Designing a minibinder against a Paenarthrobacter DUF3168 protein

The target was a DUF3168 domain-containing protein from Paenarthrobacter, with this sequence: MASLPSALLWLIEYLDNNLTEEVRGEVPRNRPTVFVMVTTAGGDDRTSVTAAPQLLVESWADTILNAEALARKVDGLVGAAHGVTIDGVYCKGARRFGLPYESPVPESDAARYRQLVSLTFRRTE

Its binding site spanned several strands and adjoining loops, faced by the second and third helices of a 90-residue minibinder that started as: GIREVKRFVLEVIDALLEEDDFDEETAGRAFNAVLNRFEDAFEESGGKDPNLIRLLDLFINVIEAFRNYGPDEYKVIISKIKKKIEAIEE

Structure prediction before any mutation:
Amino acid sequence: MASLPSALLWLIEYLDNNLTEEVRGEVPRNRPTVFVMVTTAGGDDRTSVTAAPQLLVESWADTILNAEALARKVDGLVGAAHGVTIDGVYCKGARRFGLPYESPVPESDAARYRQLVSLTFRRTE
Amino acid sequence: GIREVKRFVLEVIDALLEEDDFDEETAGRAFNAVLNRFEDAFEESGGKDPNLIRLLDLFINVIEAFRNYGPDEYKVIISKIKKKIEAIEE
């Protein structure tokens, strides 16, 4: 059985397909004012067919209100991820570890919301 | 619940503070194991417990400190976070 693609890359592609805001796997050098960042919070996401690493999704914006609005869009998209197939990889389920919450960026006036999520997958072949 | 998750968080933190140069792969497995327990705790509380949310955010900051700094630096940062975690009501 072929190994599943990275859960991180799958979620980035899914969010990028459904958002107008930029979606990145790291903070860019030339940081957009408004963007979504996805990182692995724990574990190795190169695991088995059913591995479900925890992913940290951050919604960054210029104001708390804009960051919250982006985070609410992301929360809705994650909740709708079950049943979606990207490049032959079917999302069996998505879990959200609570609601998005404000988490200020140290030594920055950027606003940020965080949410911990996990996804499970199978190949459709 | 939060009491059990807090205990696991503190166990991982104590391990990070004790070792001279904690192995990154081993740390990643420990982080994943603790984060899975958060999932269960949020299901029990309906995702609305502010103390559980604060515990999670502080633990994520521990993970970030470990990943972004060397042991001399991350131990200082994580020690400060540990005190905040210990203060969370259960």

On the target, the strands supplied Thr40, Gln54, Leu56, Glu58, Arg95, Arg114 and Leu116, and the loops supplied Ala41, Gly42, Gly43, Phe97, Gly98, Tyr101 and Ser103. All structures and outcomes here were computed, and no affinity was measured. Each mutant was made from the running best, initially the starting design, and compared with it.

Our model estimated that D57S, in helix 3, left binding about the same, and the swap was not kept. The binder's Asp57 had hydrogen-bonded to target Tyr101 and Ser103 and formed a salt bridge with Arg114. Serine retained only the packing against Tyr101. Binder Asn61 also lost its hydrogen bond to target Arg114, while binder Glu39 gained one to target Gln54, perhaps in partial compensation.

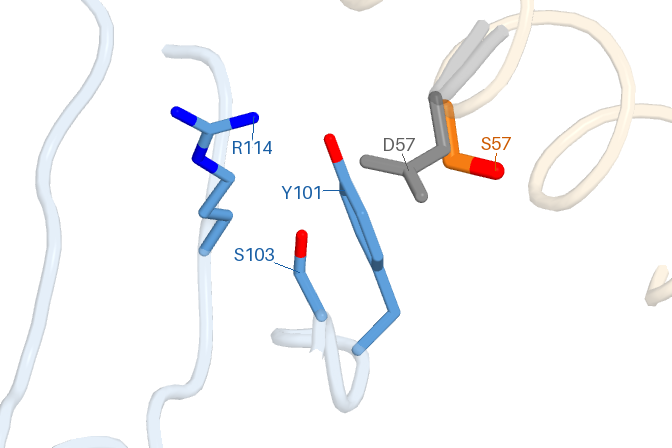
D57S is shown with the old side chain in gray, the new one in orange, and target Tyr101, Ser103 and Arg114 in blue. Only one of the repeated predictions is pictured each time, with dashes for its possible hydrogen bonds; the discussion ignores those that don't recur across predictions.

Following F31Y, in helix 2, predicted binding to the target was reduced. The binder's Phe31 had only grazed target Ala41 and Gly42. The mutant could not be placed reliably on the target, so the cost of the added hydroxyl went unexplained.

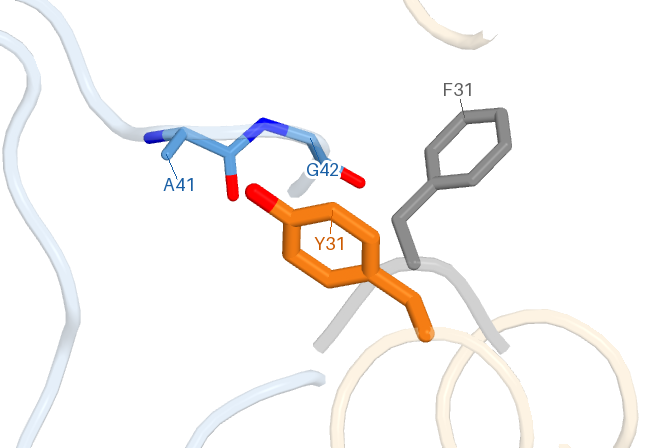
F31Y is shown beside target Ala41 and Gly42.

Carrying D57T, the binder was expected to attach far less firmly. No dependable complex emerged to show what became of the aspartate's bonds to target Tyr101, Ser103 and Arg114. Since serine had been tolerated, threonine's branched shape, which suits helices poorly, seemed a likelier cause than lost charge alone.

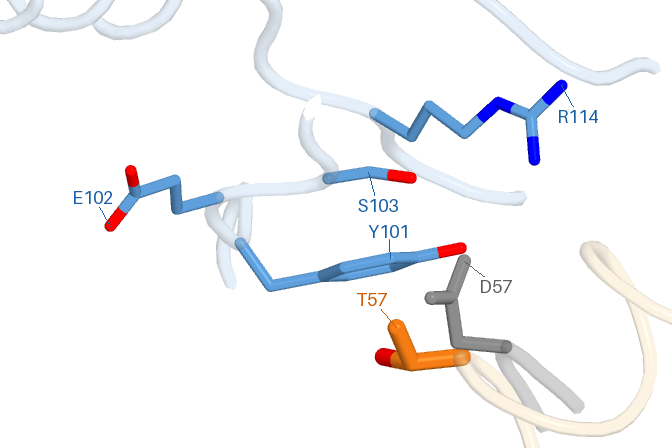
D57T is shown with target Tyr101, Glu102, Ser103 and Arg114.

The binder with E39V was predicted to bind less avidly than the running best. Its Glu39, in helix 2, had lain against target Arg95 and Phe97 and paired with the arginine's charge. Valine kept only the Phe97 contact, and new packing between binder Ile63 and target Ala41 apparently did not make up the difference.

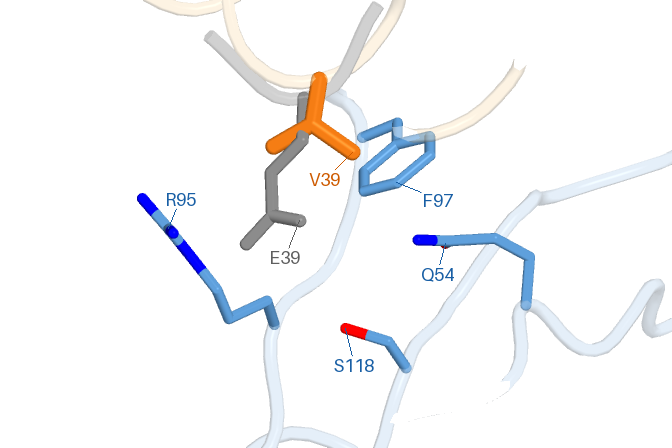
E39V is shown with target Gln54, Arg95, Phe97 and Ser118.

Our model estimated that L35Q greatly diminished binding. The binder's Leu35, in helix 2, had rested against target Ala41 and Gln54. A longer, polar side chain may have fitted that space badly, but there was no trustworthy structure to check.

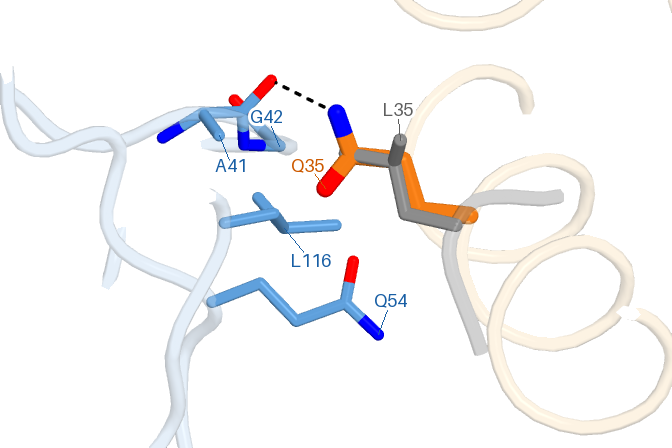
L35Q is shown among target Ala41, Gly42, Gln54 and Leu116.

Following I60D, computed binding was sharply reduced. The binder's Ile60, in helix 3, had made a hydrophobic contact with the target's Leu56. The mutant's placement was uncertain, though burying a charge against a leucine would plausibly be costly.

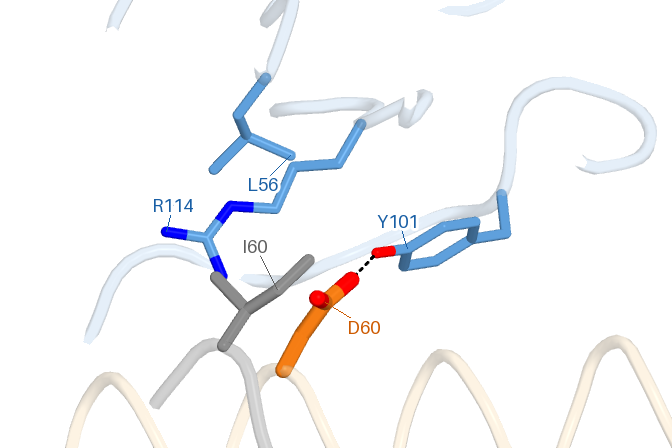
I60D is shown with target Leu56, Tyr101 and Arg114.

Carrying R67M, the binder was predicted to hold the target much less firmly. Its Arg67, in helix 3, had hydrogen-bonded to the backbone of target Thr40 and Ala41. Methionine's side chain cannot donate such bonds, which may have mattered, although the model settled on no clear arrangement.

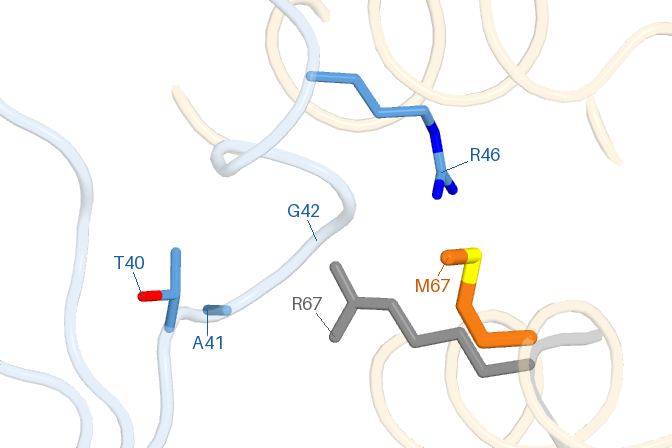
R67M is shown near target Thr40, Ala41, Gly42 and Arg46.

The binder with F42L was expected to bind far more avidly, and it became the running best. Its Phe42, in helix 2, had pressed against target Phe97, whereas leucine only brushed Phe97 and Gly98. Elsewhere, binder Glu25 gained a salt bridge with target Arg46, and binder Asn32 gained packing and a backbone hydrogen bond with target Gln54. Binder Glu43 lost its bridge to target Arg95. The smaller side chain may have let the whole helix sit better.

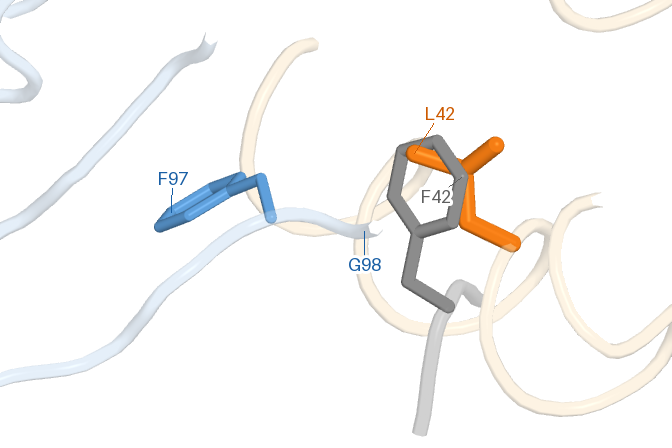
F42L is shown beside target Phe97 and Gly98.

Our model estimated that L56F, in the binder's helix 3, severely diminished binding. Phenylalanine touched target Tyr101 and Leu116 just as leucine had, but binder Glu25, Gly28 and Asn32 lost polar links to target Arg46, Gly43 and Gln54, respectively. The extra bulk may have levered helix 2 away.

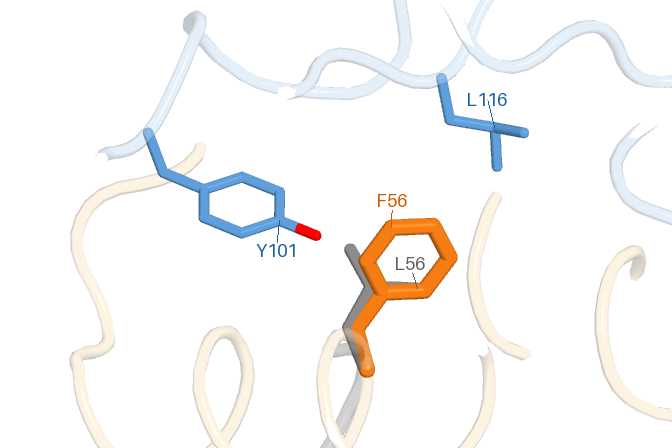
L56F is shown with target Tyr101 and Leu116.

Following L35N, predicted binding was enhanced, and the swap joined F42L in the running best. Leucine had offered only packing, against target Ala41, Gln54 and Leu116. Asparagine still lay against the latter two and added hydrogen bonds to Gln54 and the Ala41 backbone. Since glutamine had fared badly here, albeit before F42L, the shorter reach of this amide probably mattered.

Nearby, binder Asn32 traded a hydrogen bond to target Gln54 for one to the Gly43 backbone, and binder Leu42 settled against target Gly98. The salt bridge from binder Glu25 disappeared, as did the contact of binder Ile60 with target Leu116.

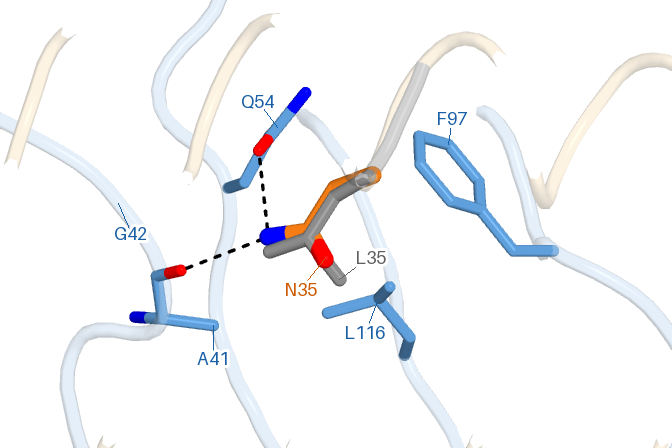
L35N is shown among target Ala41, Gly42, Gln54, Phe97 and Leu116.

Carrying E39I, the binder was modelled as attaching far less firmly. Isoleucine lay against target Arg95 and Phe97 but could not reproduce glutamate's salt bridge to Arg95. As with valine, hydrophobic contact seemed a poor substitute for pairing with that charge.

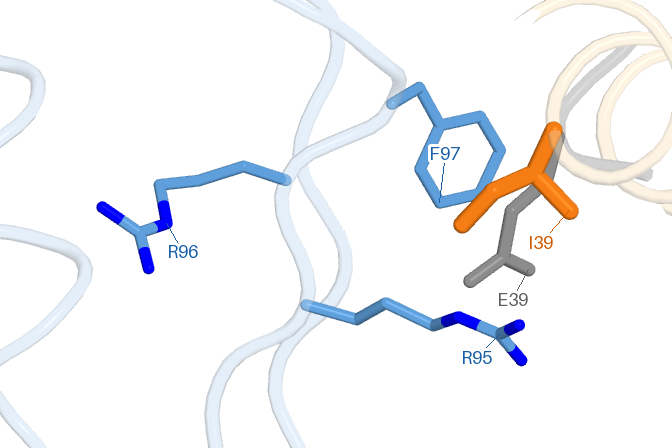
E39I is shown with target Arg95, Arg96 and Phe97.

The binder with F31M was predicted to bind much less avidly than the running best. Methionine made fuller contact with target Ala41 and Gly42 than phenylalanine had, and binder Leu56 gained contact with target Leu116. However, binder Gly28 lost its backbone hydrogen bond to target Gly43, and binder Asn32 lost its backbone bond and packing with target Gln54. Those losses likely outweighed the gains.

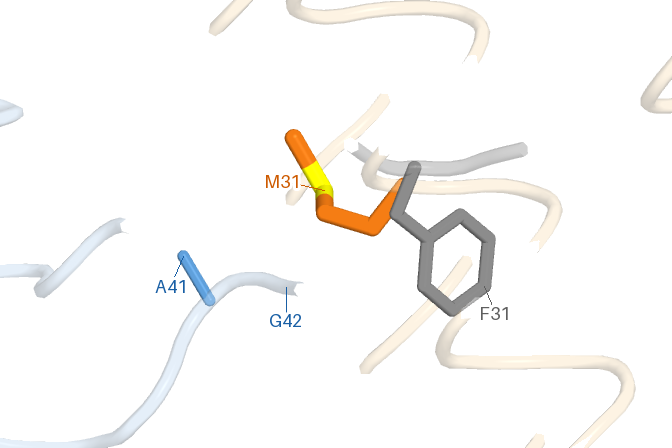
F31M is shown beside target Ala41 and Gly42.

Our model estimated that E39G made little difference to binding, so Glu39 stayed. Glycine scarcely reached target Arg95 and Phe97, but binder Asp40 and Glu43 both formed new salt bridges with Arg95. No such rescue had appeared with valine or isoleucine, suggesting that the arginine needed an acidic partner but could find one at several positions.

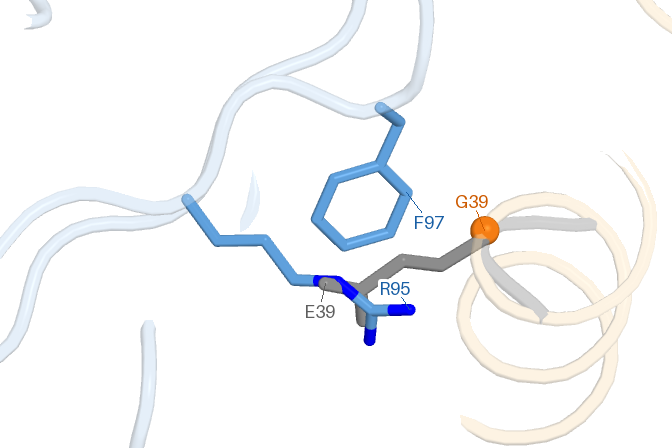
E39G is shown with target Arg95 and Phe97.

Following D57L, computed binding was greatly reduced, and no reliable complex was obtained. Leucine's side chain could supply none of aspartate's polar bonds to target Tyr101, Ser103 and Arg114, and unlike serine it may have crowded them too.

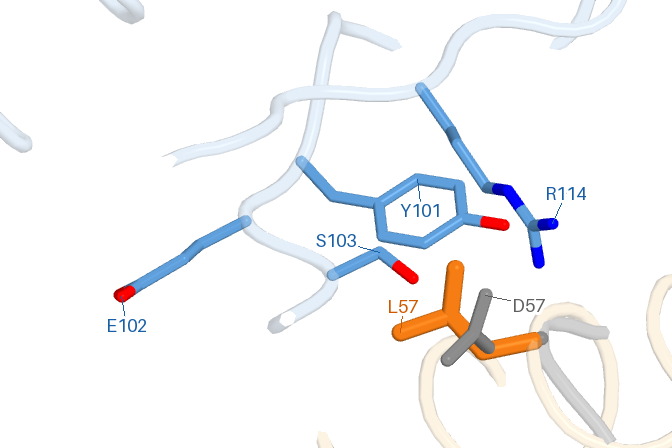
D57L is laid onto the earlier design's pose, with target Tyr101, Glu102, Ser103 and Arg114.

Carrying D57N, the binder was expected to attach much less firmly. Asparagine kept the packing against target Tyr101 and the hydrogen bond to Ser103, but lost the bond to Tyr101 and met Arg114 with a hydrogen bond in place of a salt bridge. These changes did not fully explain the result, because serine had given up more at no evident cost.

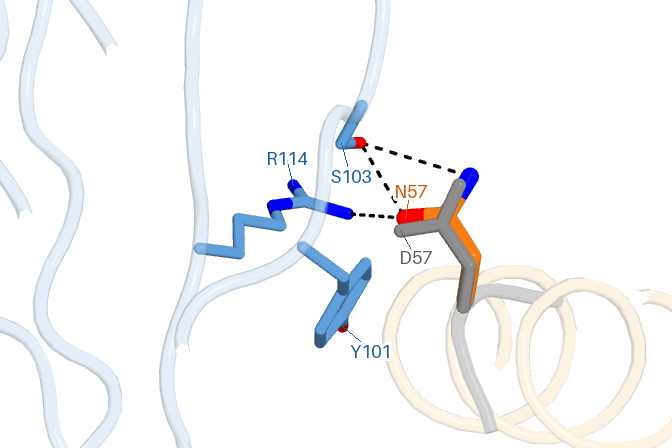
D57N is shown with target Tyr101, Ser103 and Arg114.

The binder with E64Q was predicted to bind about as avidly as the running best, which stayed in place. Its Glu64, in helix 3, had formed a salt bridge with target Arg114 while sitting close to the negative Glu58. Glutamine removed that repulsion but offered Arg114 only a hydrogen bond, so the effects may have cancelled. Binder Arg67 also gained a hydrogen bond to target Thr40.

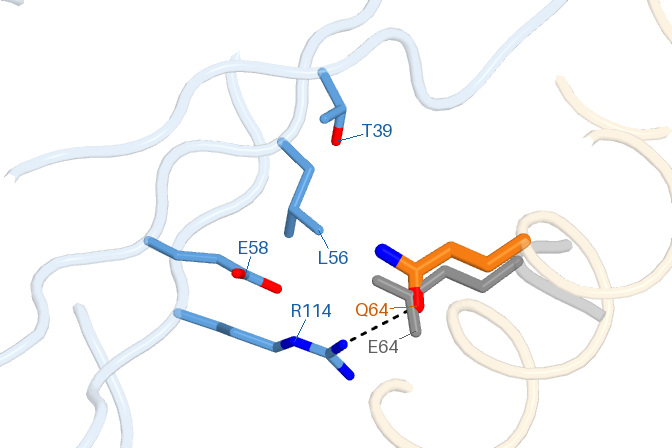
E64Q is shown near target Thr39, Leu56, Glu58 and Arg114.

Our model estimated that R67I strongly diminished binding. In the running best, binder Arg67 hydrogen-bonded to the backbone of target Gly42. Like methionine, isoleucine left the binder's placement unresolved, suggesting that a purely nonpolar side chain did not suit this stretch of backbone.

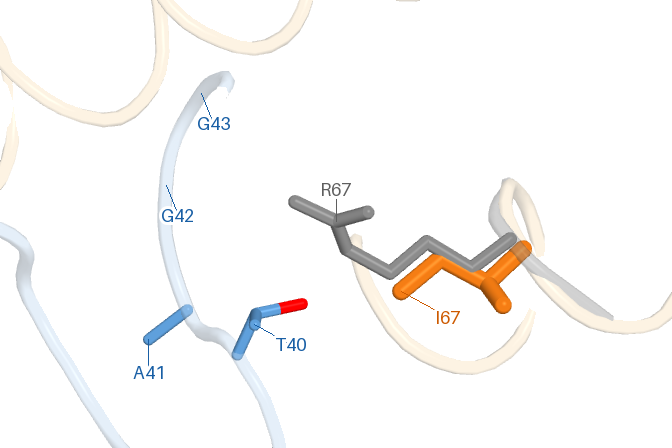
R67I is laid onto the earlier design's pose, with target Thr40, Ala41, Gly42 and Gly43.

Following R67Y, predicted binding was essentially unaltered, and the swap was not carried forward. Tyrosine gave up the bond to target Gly42 and leaned on Thr40 instead. A positive charge thus appeared dispensable here, with the ring's packing perhaps replacing the lost bond.

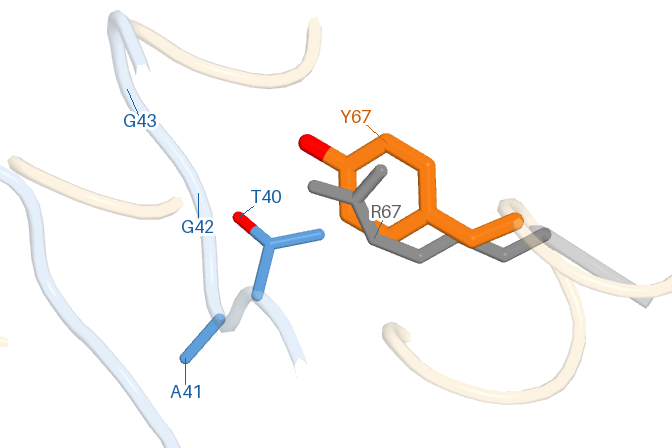
R67Y is shown with target Thr40, Ala41, Gly42 and Gly43.

Carrying D57Y, the binder was predicted to attach far less firmly. The large ring may not have fitted where aspartate met target Tyr101, Ser103 and Arg114, though the modelled complex was too uncertain to confirm this.

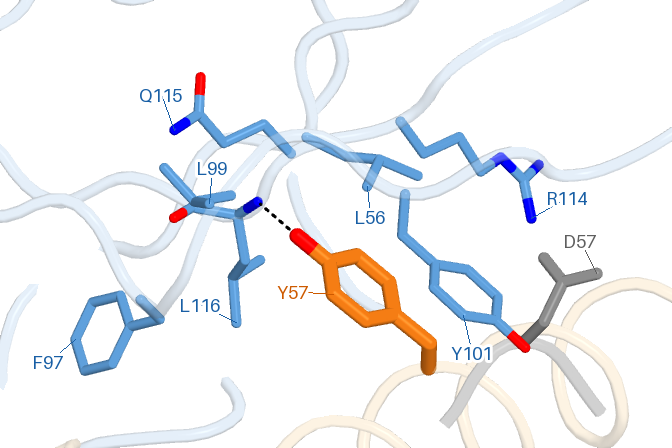
D57Y is shown among target residues including Phe97, Tyr101, Arg114 and Leu116.

The best design overall was F42L+L35N, which had a confidently modelled interface and was predicted to bind far better than the start: GIREVKRFVLEVIDALLEEDDFDEETAGRAFNAVNNRFEDALEESGGKDPNLIRLLDLFINVIEAFRNYGPDEYKVIISKIKKKIEAIEE

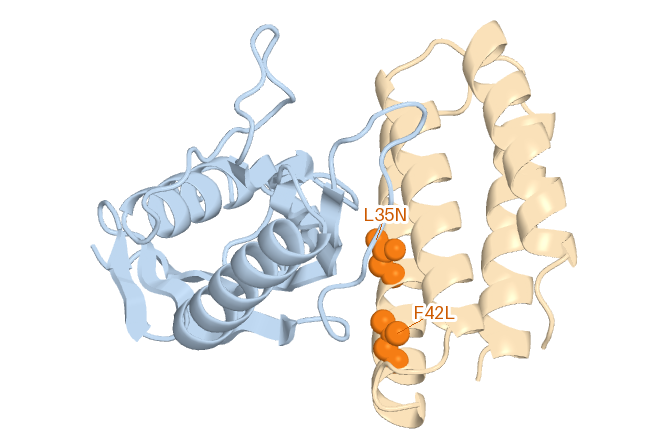
The final complex is shown with the target in pale blue, the binder in pale orange, and the F42L+L35N side chains as orange spheres.

On helix 2, the predictions favored hydrogen bonds to the target's Ala41 to Gly43 backbone and to Gln54, made by binder Gly28, Asn32, Asn35 and Asn36. They preferred a short amide at binder position 35, leucine over phenylalanine at 42, and an acid at or near 39 to pair with target Arg95. On helix 3, they favored leucine at 56, hydrophobic isoleucine at 60 against the target's Leu56, and aspartate at 57 to engage target Tyr101, Ser103 and Arg114, although serine was tolerated in the starting design. Position 64 accepted glutamate or glutamine, and 67 accepted arginine or tyrosine.

The predictions argued against tyrosine or methionine at binder position 31, glutamine at 35, branched hydrophobic residues at 39, phenylalanine at 56, aspartate at 60, and methionine or isoleucine at 67. At 57, even the close analogue asparagine was strongly disfavored, along with threonine, leucine and tyrosine. Added bulk or packing was a poor trade where it cost helix 2 its backbone hydrogen bonds to the target.